A nanobody against archaemetzincin, substitution by substitution

The surface this nanobody covers on archaemetzincin, an archaeal zinc protease, combines a cluster of histidines, the edge of a strand and a helix bearing charged side chains. The structures and binding effects are model predictions, and experiments might show something different.

Target sequence: MIPDGEAGRALKPALSIFPGMRLALFHDRRSMADVACLKAALEDCYGTFGLRVEERGYLYVPFQGQKLNAAMLLKHLDRTVEREKVLWLLSSELFYPGIGAVFGCCTDRVALLDSRLDPEVLAKEARHEVGHLLGLGHCQKTCVMSLSQTEERAREKPSRLCDSCAARLRSEISL

Starting nanobody: QVQLVESGGGLVQPGRSLRLSCAASGYIVSSGYSAWYRQAPGKQRELVASIYKSGSTDYADSVKGRFTISRDNGKNTVYLQMNSLKPEDTAVYYCNVSSHGYWGQGTQVTVSS

Modelled complex:
């Protein structure tokens, strides 16, 4: 088998010096999500901003229960994967103490997403969480960054950034 | 460990003002996104105001011109100045820093005659 690194090092990604534009995509043992499809959906949405997604496979979940504490999972993820932006797909209900059930949750570097969502909704919510990782907040227009607390609302919103959010993303990334 | 201490909520008459504070420790508020959200009984949580790393701000249409989000980097605190309060502003208000990652416990604002 020929190592991949030599063939690709002279390309544009090797010239990019924006570490926050690489996303490590992990999943738990039980996630049934089509990870390659999610990678494609994320790169279709954010590739023009320089985002590249790396499928990293399985990451062990050190917590038990039907509902997982998102705050604890974020801390665990932050300690476990140190330098990259991360999206972690979890086939479990997520809750955030004081807030309640959430589809996903993130910091400015690491994010979680409930992978049990319907595939169309999952792709939109993945784009949503990655938008947060890249510095966007919620949008009040028809936009993938709109807050969605139900699958029905998530299904109804667009799958892409509105023009305002796209412009803001360009501005926030350059800082 | 990130900790958020919210304050400033209360019961006020329509037309009056309140200032909410969210003091953060373990996270530098100027290094990222911060926001205030609110949730009224029986309704979905909604975004009220955002302040970005750059310092630029956004507001929900229902509060534009009445509410101002700001931060004091020396005190590591995010504020929401709420003027001309209306009964429909009644809600639990939540501070959020680092996008979704860190939330306060919420503070009740009740606007009634």
């Amino acid at each position: 088998m020929i190592p991949d690194g030599e063939a690709g090092r002279a390309l544009k990604p090797a010239l990019s010096i924006f570490p926050g534009m690489r996303l490590a995509l992990f999943h738990d043992r039980r996630s049934m999500a089509d990870v390659a499809c999610l990678k494609a959906a994320l790169e279709d949405c954010y590739g023009t901003f320089g985002l590249r997604v790396e499928e990293r496979g399985y990451l062990y979940v050190p917590f038990q229960g039907q509902k997982l504490n998102a705050a604890m999972l974020l801390k665990h993820l932050d300690r476990t994967v140190e330098r990259e932006k991360v999206l972690w797909l979890l086939s479990s209900e997520l809750f955030y103490p004081g807030i309640g059930a959430v589809f996903g949750c993130c910091t400015d570097r690491v994010a979680l997403l409930d992978s049990r969502l319907d595939p169309e909704v999952l792709a939109k919510e993945a784009r949503h969480e990655v938008g947060h990782l890249l510095g966007l907040g919620h949008c009040q227009k028809t936009c993938v960054m709109s807050l969605s607390q139900t699958e029905e609302r998530a299904r109804e919103k667009p799958s892409r950034l509105c023009d305002s959010c796209a412009a803001r993303l360009r501005s926030e990334i350059s800082l | 460990q990130v900790q958020l201490v919210e304050s400033g909520g209360g019961l006020v008459q329509p037309g009056r003002s309140l200032r909410l504070s969210c003091a953060a420790s373990g996270y530098i508020v100027s290094s990222g996104y911060s926001a205030w959200y609110r949730q009224a009984p029986g309704k979905q949580r909604e975004l009220v105001a955002s302040i970005y790393k750059s310092g630029s701000t956004d507001y929900a249409d229902s509060v534009k011109g009445r509410f101002t989000i700001s931060r004091d980097n020396g005190k590591n605190t995010v504020y929401l100045q709420m003027n001309s309060l209306k009964p429909e502003d009644t809600a639990v208000y939540y501070c959020n820093v680092s996008s979704h990652g860190y939330w306060g416990q919420g503070t009740q604002v009740t606007v009634s005659s």

Numbering is sequential along each chain, without an antibody scheme. Substitutions are always in the nanobody, and each design is compared with the parent sequence, the best so far.

Q: H100 in CDR3 hydrogen-bonds to target H132, H138 and the C106 backbone. What does H100R do?

A: The modelled interface deteriorates. Arginine only grazes target C106 and H132, perhaps because its long, positive side chain suits the histidine cluster poorly.

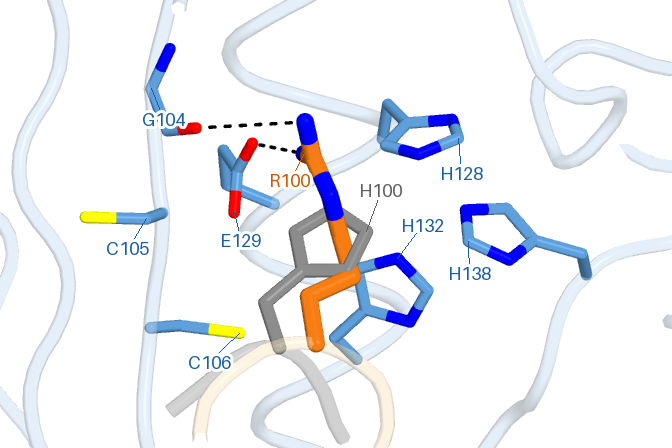
H100R near target H128, H132 and H138, with the old side chain gray, the new one orange and target residues blue. Throughout, dashed lines are the polar contacts of just the one model drawn; the discussion ignores those that don't recur across predictions.

Q: S54 in CDR2 hydrogen-bonds to target E172, and H100 meets the histidines. How does S54D+H100F fare?

A: It is strongly disfavored by the calculation, with no reliable placement of the nanobody. Aspartate may repel E172, and phenylalanine cannot make histidine's side-chain hydrogen bonds; either could be responsible.

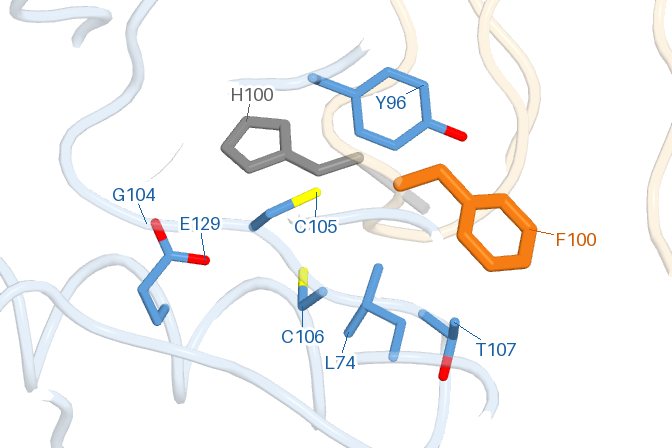
H100F, overlaid on the earlier design's pose, near target Y96, C105 and C106.

Q: K53 in CDR2 only brushes target E172 and L175. What follows from K53S?

A: This is predicted to be very harmful, leaving the binding mode uncertain. Such light contacts do not explain the loss, though lysine's charge may matter.

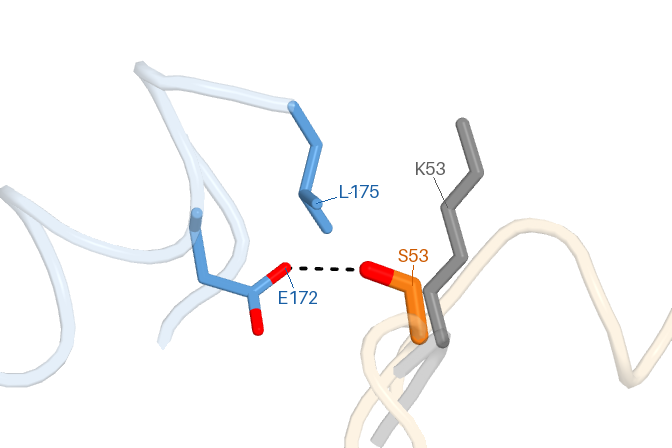
K53S beside target E172 and L175.

Q: Y33 in CDR1 rests on target G137, and S99 in CDR3 hydrogen-bonds to the target's H132 backbone. What about Y33K+S99Y?

A: The modelled interface deteriorates sharply, and no dependable complex emerges. Losing the ring over G137 or adding bulk at 99 could explain it.

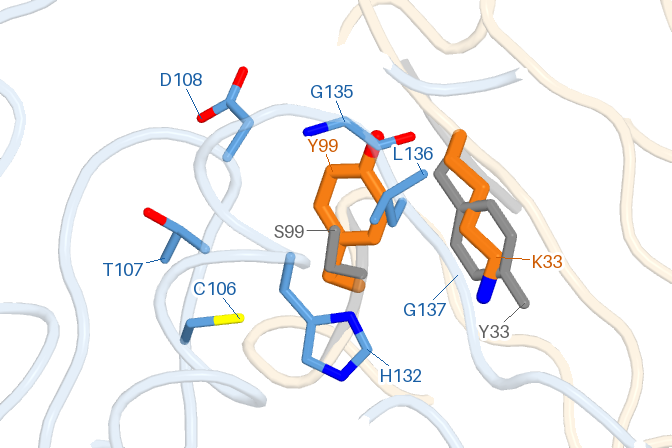
Y33K+S99Y near target H132, L136 and G137.

Q: Again S54 bonds to target E172 and H100 to the histidines. How does S54N+H100I compare?

A: The calculation disfavors it. Asparagine bonds to target S171 instead, while isoleucine keeps the packing at 100 without the hydrogen bonds. Both changes give up polar contacts that probably matter.

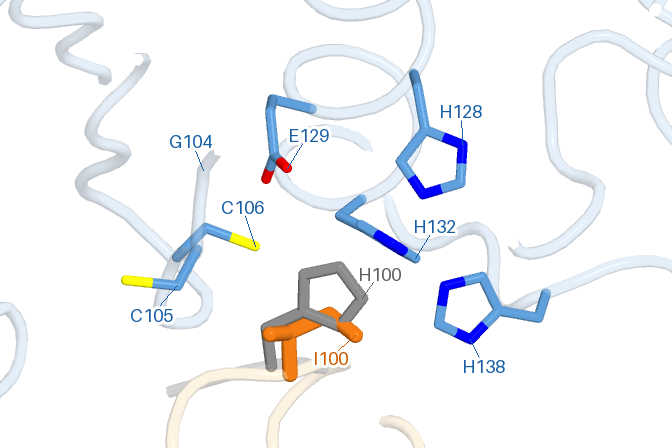
H100I among target C106, H132 and H138.

Q: D58 in CDR2 forms a salt bridge with target R168. What happens with D58Y?

A: The predicted harm is large, and the nanobody has no trustworthy position. Neutral, bulky tyrosine probably makes a poor partner here for the arginine.

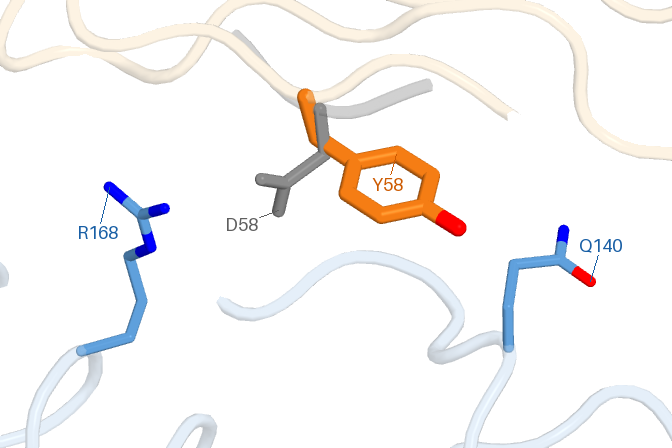
D58Y near target Q140 and R168.

Q: Y52 in CDR2 lies against target R168 and E172, while the G101 backbone in CDR3 bonds to target Y96 and C106. What does Y52V+G101K bring?

A: It is heavily disfavored, with no convincing docking. Valine offers less packing surface and lysine may crowd the strand, but their effects cannot be separated.

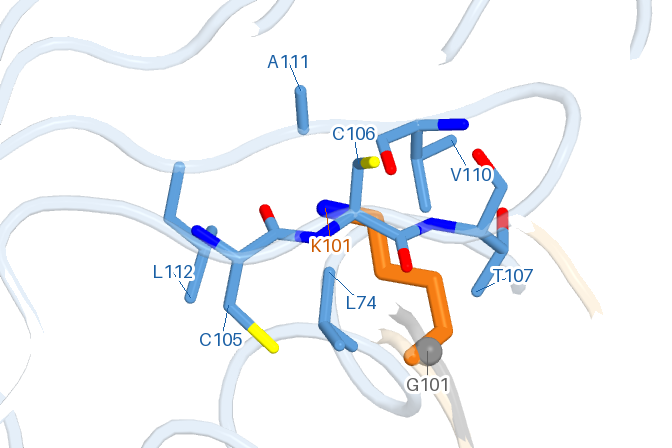
G101K, overlaid on the earlier design's pose, near target L74, C106 and T107.

Q: S56 in CDR2 hydrogen-bonds to target R168, and S99 contacts target H132. What comes of S56G+S99Y?

A: The modelled interface improves, and this becomes the parent sequence. Glycine gives up the R168 bond, but tyrosine lies against target C106, D108, H132 and L136 and bonds to the backbones of H132, G135 and L136. Nanobody Y27 also gains a bond to D108. The added coverage plausibly helps, though neither substitution is isolated, and Y33K now looks the likelier cause of the earlier loss.

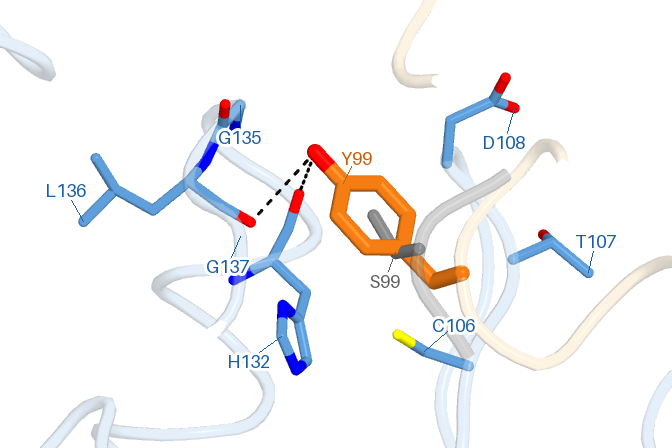
S99Y near target D108, H132, G135 and L136.

Q: Y99 now spans the target's D108 and H132–L136 stretch. What does Y99R do?

A: It is predicted to be harmful. Arginine forms a salt bridge with D108, but the backbone bonds to G135 and L136 disappear, as does nanobody S98's bond to the D108 side chain. The new charge pair apparently does not compensate.

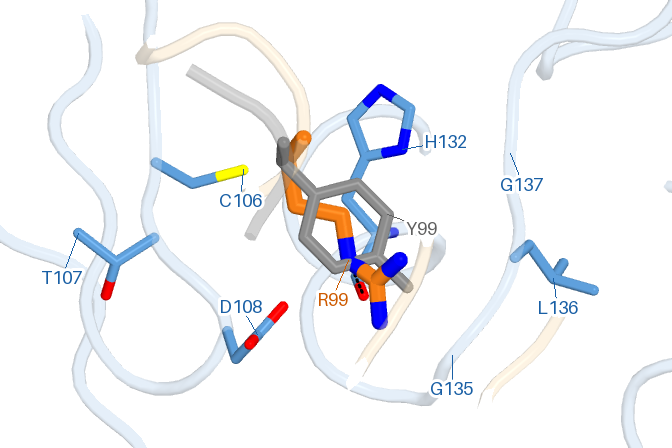
Y99R near target D108, H132 and G135.

Q: In this parent sequence, G101 lightly contacts target Y96, C106 and T107. How does G101S fare?

A: The modelled interface deteriorates. Serine bonds to the C106 backbone, while nanobody H100 loses its backbone bonds to C106 and Y96. The hydroxyl may compete with the loop's pairing to the strand.

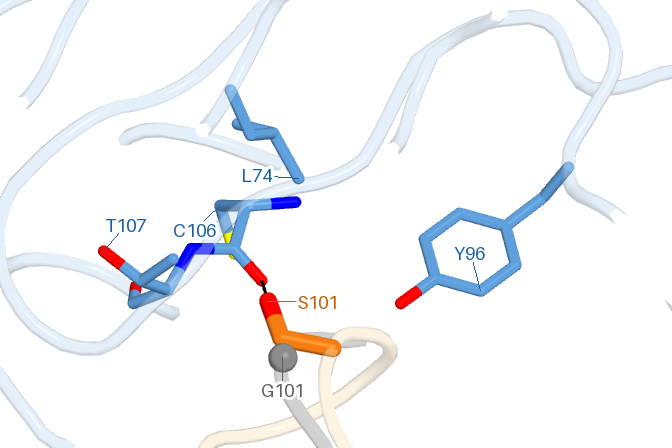
G101S beside target Y96, C106 and T107.

Q: S54 bonds to target E172 through side chain and backbone, and G101 skims the strand. What about S54L+G101H?

A: The calculation disfavors it strongly. Histidine contacts target L74, Y96 and T107, but leucine loses the E172 bonds, and nanobody Y27 and S98 lose bonds to target D108. The larger side chains may shift the nanobody.

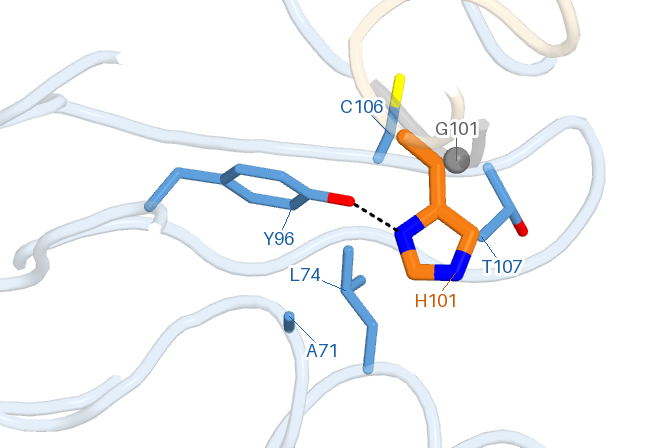
G101H near target L74, Y96 and T107.

Q: Y33 covers target G137, and Y99 bonds to the neighboring target backbone. What results from Y33E+Y99F?

A: It is predicted to be very harmful, and the model cannot place the nanobody with confidence. The lost ring at 33 and the lost hydroxyl at 99 are both candidates.

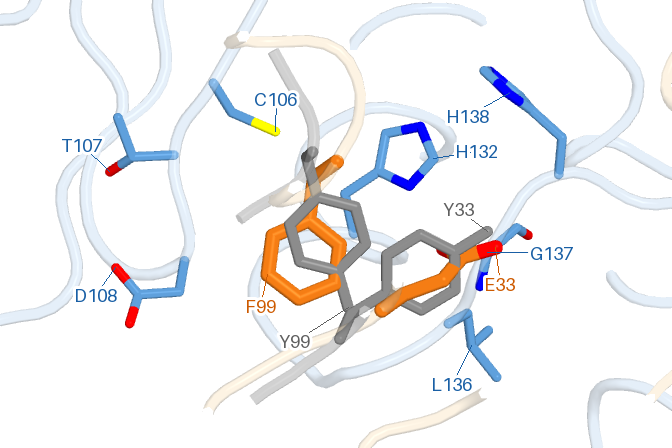
Y33E+Y99F near target H132, L136 and G137.

Q: S54 still bonds to target E172. What happens with S54R alone?

A: The modelled interface deteriorates. Arginine bonds to the backbones of target E172 and S174 without forming a salt bridge, and nanobody K53 loses its backbone bond to E172. Compact serine seems to fit this helix better.

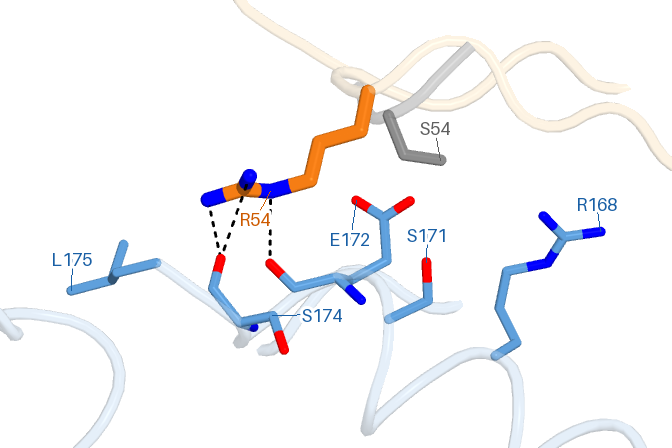
S54R near target E172 and S174.

Q: S98 in CDR3 bonds to target D108, and Y99 reaches target H132 and L136. How does S98N+Y99T compare?

A: It is predicted to be harmless but no real gain, so the parent sequence stays. Asparagine keeps the D108 backbone bond and adds packing with target T107, while threonine retains only contact with H132. The contacts do not explain why losing so much at 99 costs so little.

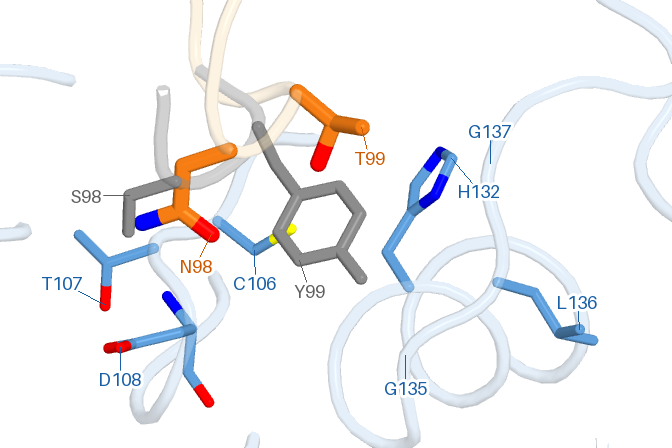
S98N+Y99T near target T107, D108 and H132.

Q: Y52 lies against target L136, R168 and E172, and G101 sits lightly by target T107. What does Y52F+G101A do?

A: The calculation favors it, and both substitutions are carried forward. Phenylalanine keeps the same partners, while alanine presses against T107 and bonds through its backbone to target Y96, although nanobody D58 loses its salt bridge. A methyl group may fill a small gap without competing for hydrogen bonds, but the credit cannot be divided.

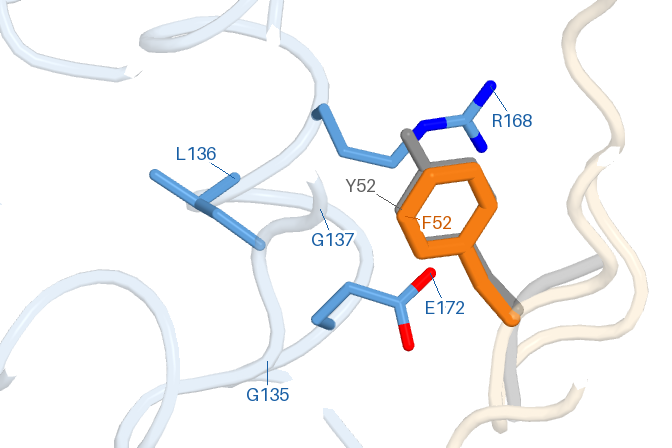
Y52F near target L136, R168 and E172.

Q: G32 in CDR1 just reaches target D108, and Y99 bonds to the target backbone around G135. What about G32Y+Y99F?

A: The modelled interface deteriorates greatly. Both new rings contact D108, but the hydrogen bonds at 99 vanish, and nanobody Y27 and S98 lose bonds to D108. Crowding there may contribute, since replacing Y99 is tolerated in S98N+Y99T.

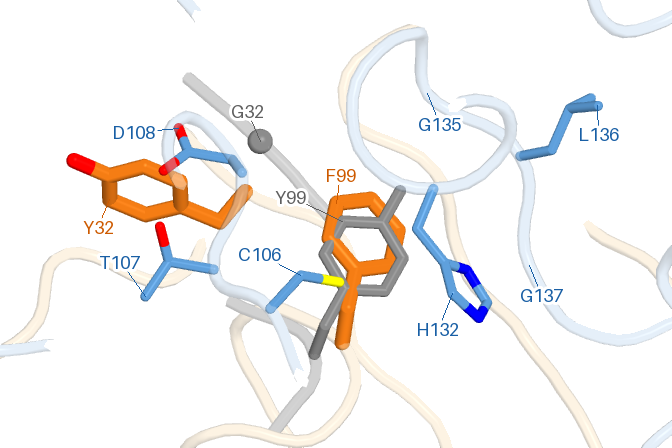
G32Y+Y99F near target D108, H132 and L136.

Q: The T57 backbone in CDR2 bonds to target R168, and S98 bonds to target D108. How does T57Q+S98R fare?

A: It is predicted to be harmful. Arginine forms a salt bridge with D108 and nanobody D58 regains its own, but the backbone bond at 57 and nanobody Y27's bond to D108 are lost. Those short-range bonds may be worth more.

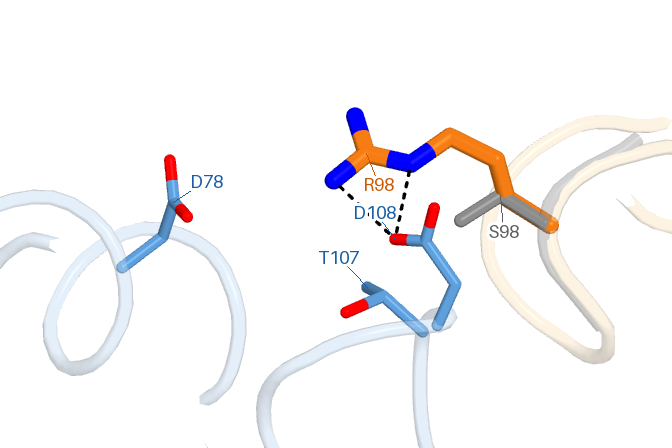
S98R near target T107 and D108.

Q: H100 now contacts target Y96, C105 and the C106 backbone. What does H100E do?

A: The modelled interface improves, and the substitution is kept. Glutamate preserves the C106 backbone bonds and hydrogen-bonds to target H128, H132 and H138. A carboxylate probably complements these histidines well enough to offset the like charge of nearby target E129.

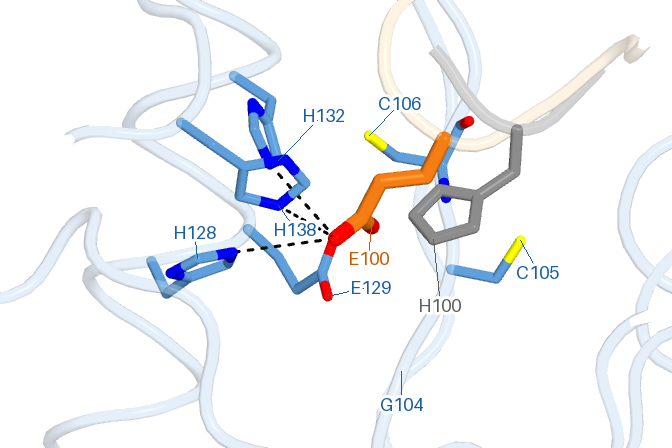
H100E among target H128, E129, H132 and H138.

The best design overall carries Y52F+S56G+S99Y+H100E+G101A. It is predicted to be far better than the start, with a confidently modelled interface.

Final nanobody: QVQLVESGGGLVQPGRSLRLSCAASGYIVSSGYSAWYRQAPGKQRELVASIFKSGGTDYADSVKGRFTISRDNGKNTVYLQMNSLKPEDTAVYYCNVSYEAYWGQGTQVTVSS

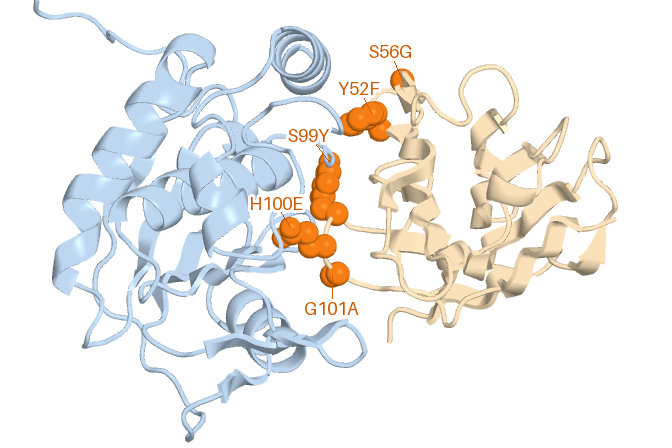
The final complex, with the target pale blue, the nanobody pale orange and side chains that differ from the start as orange spheres.

What does this target want? The predictions favor glutamate at nanobody position 100, facing target H128, H132 and H138, with the CDR3 backbone paired to target C106. Beside it they favor small, nonpolar alanine at 101 and tyrosine at 99, though both enter with other substitutions and threonine at 99 is tolerated alongside N98. Nanobody Y27 and S98 supply hydrogen bonds to target D108. Against the target's R168 and E172, the predictions favor an aromatic ring at 52, serine at 54 and aspartate at 58, with lysine retained at 53.

They disfavor arginine at 54, 99 and 100, and serine at 101. Paired substitutions also suggest avoiding charge at 33, bulk at 32 or 101, and purely hydrophobic side chains at 99 or 100.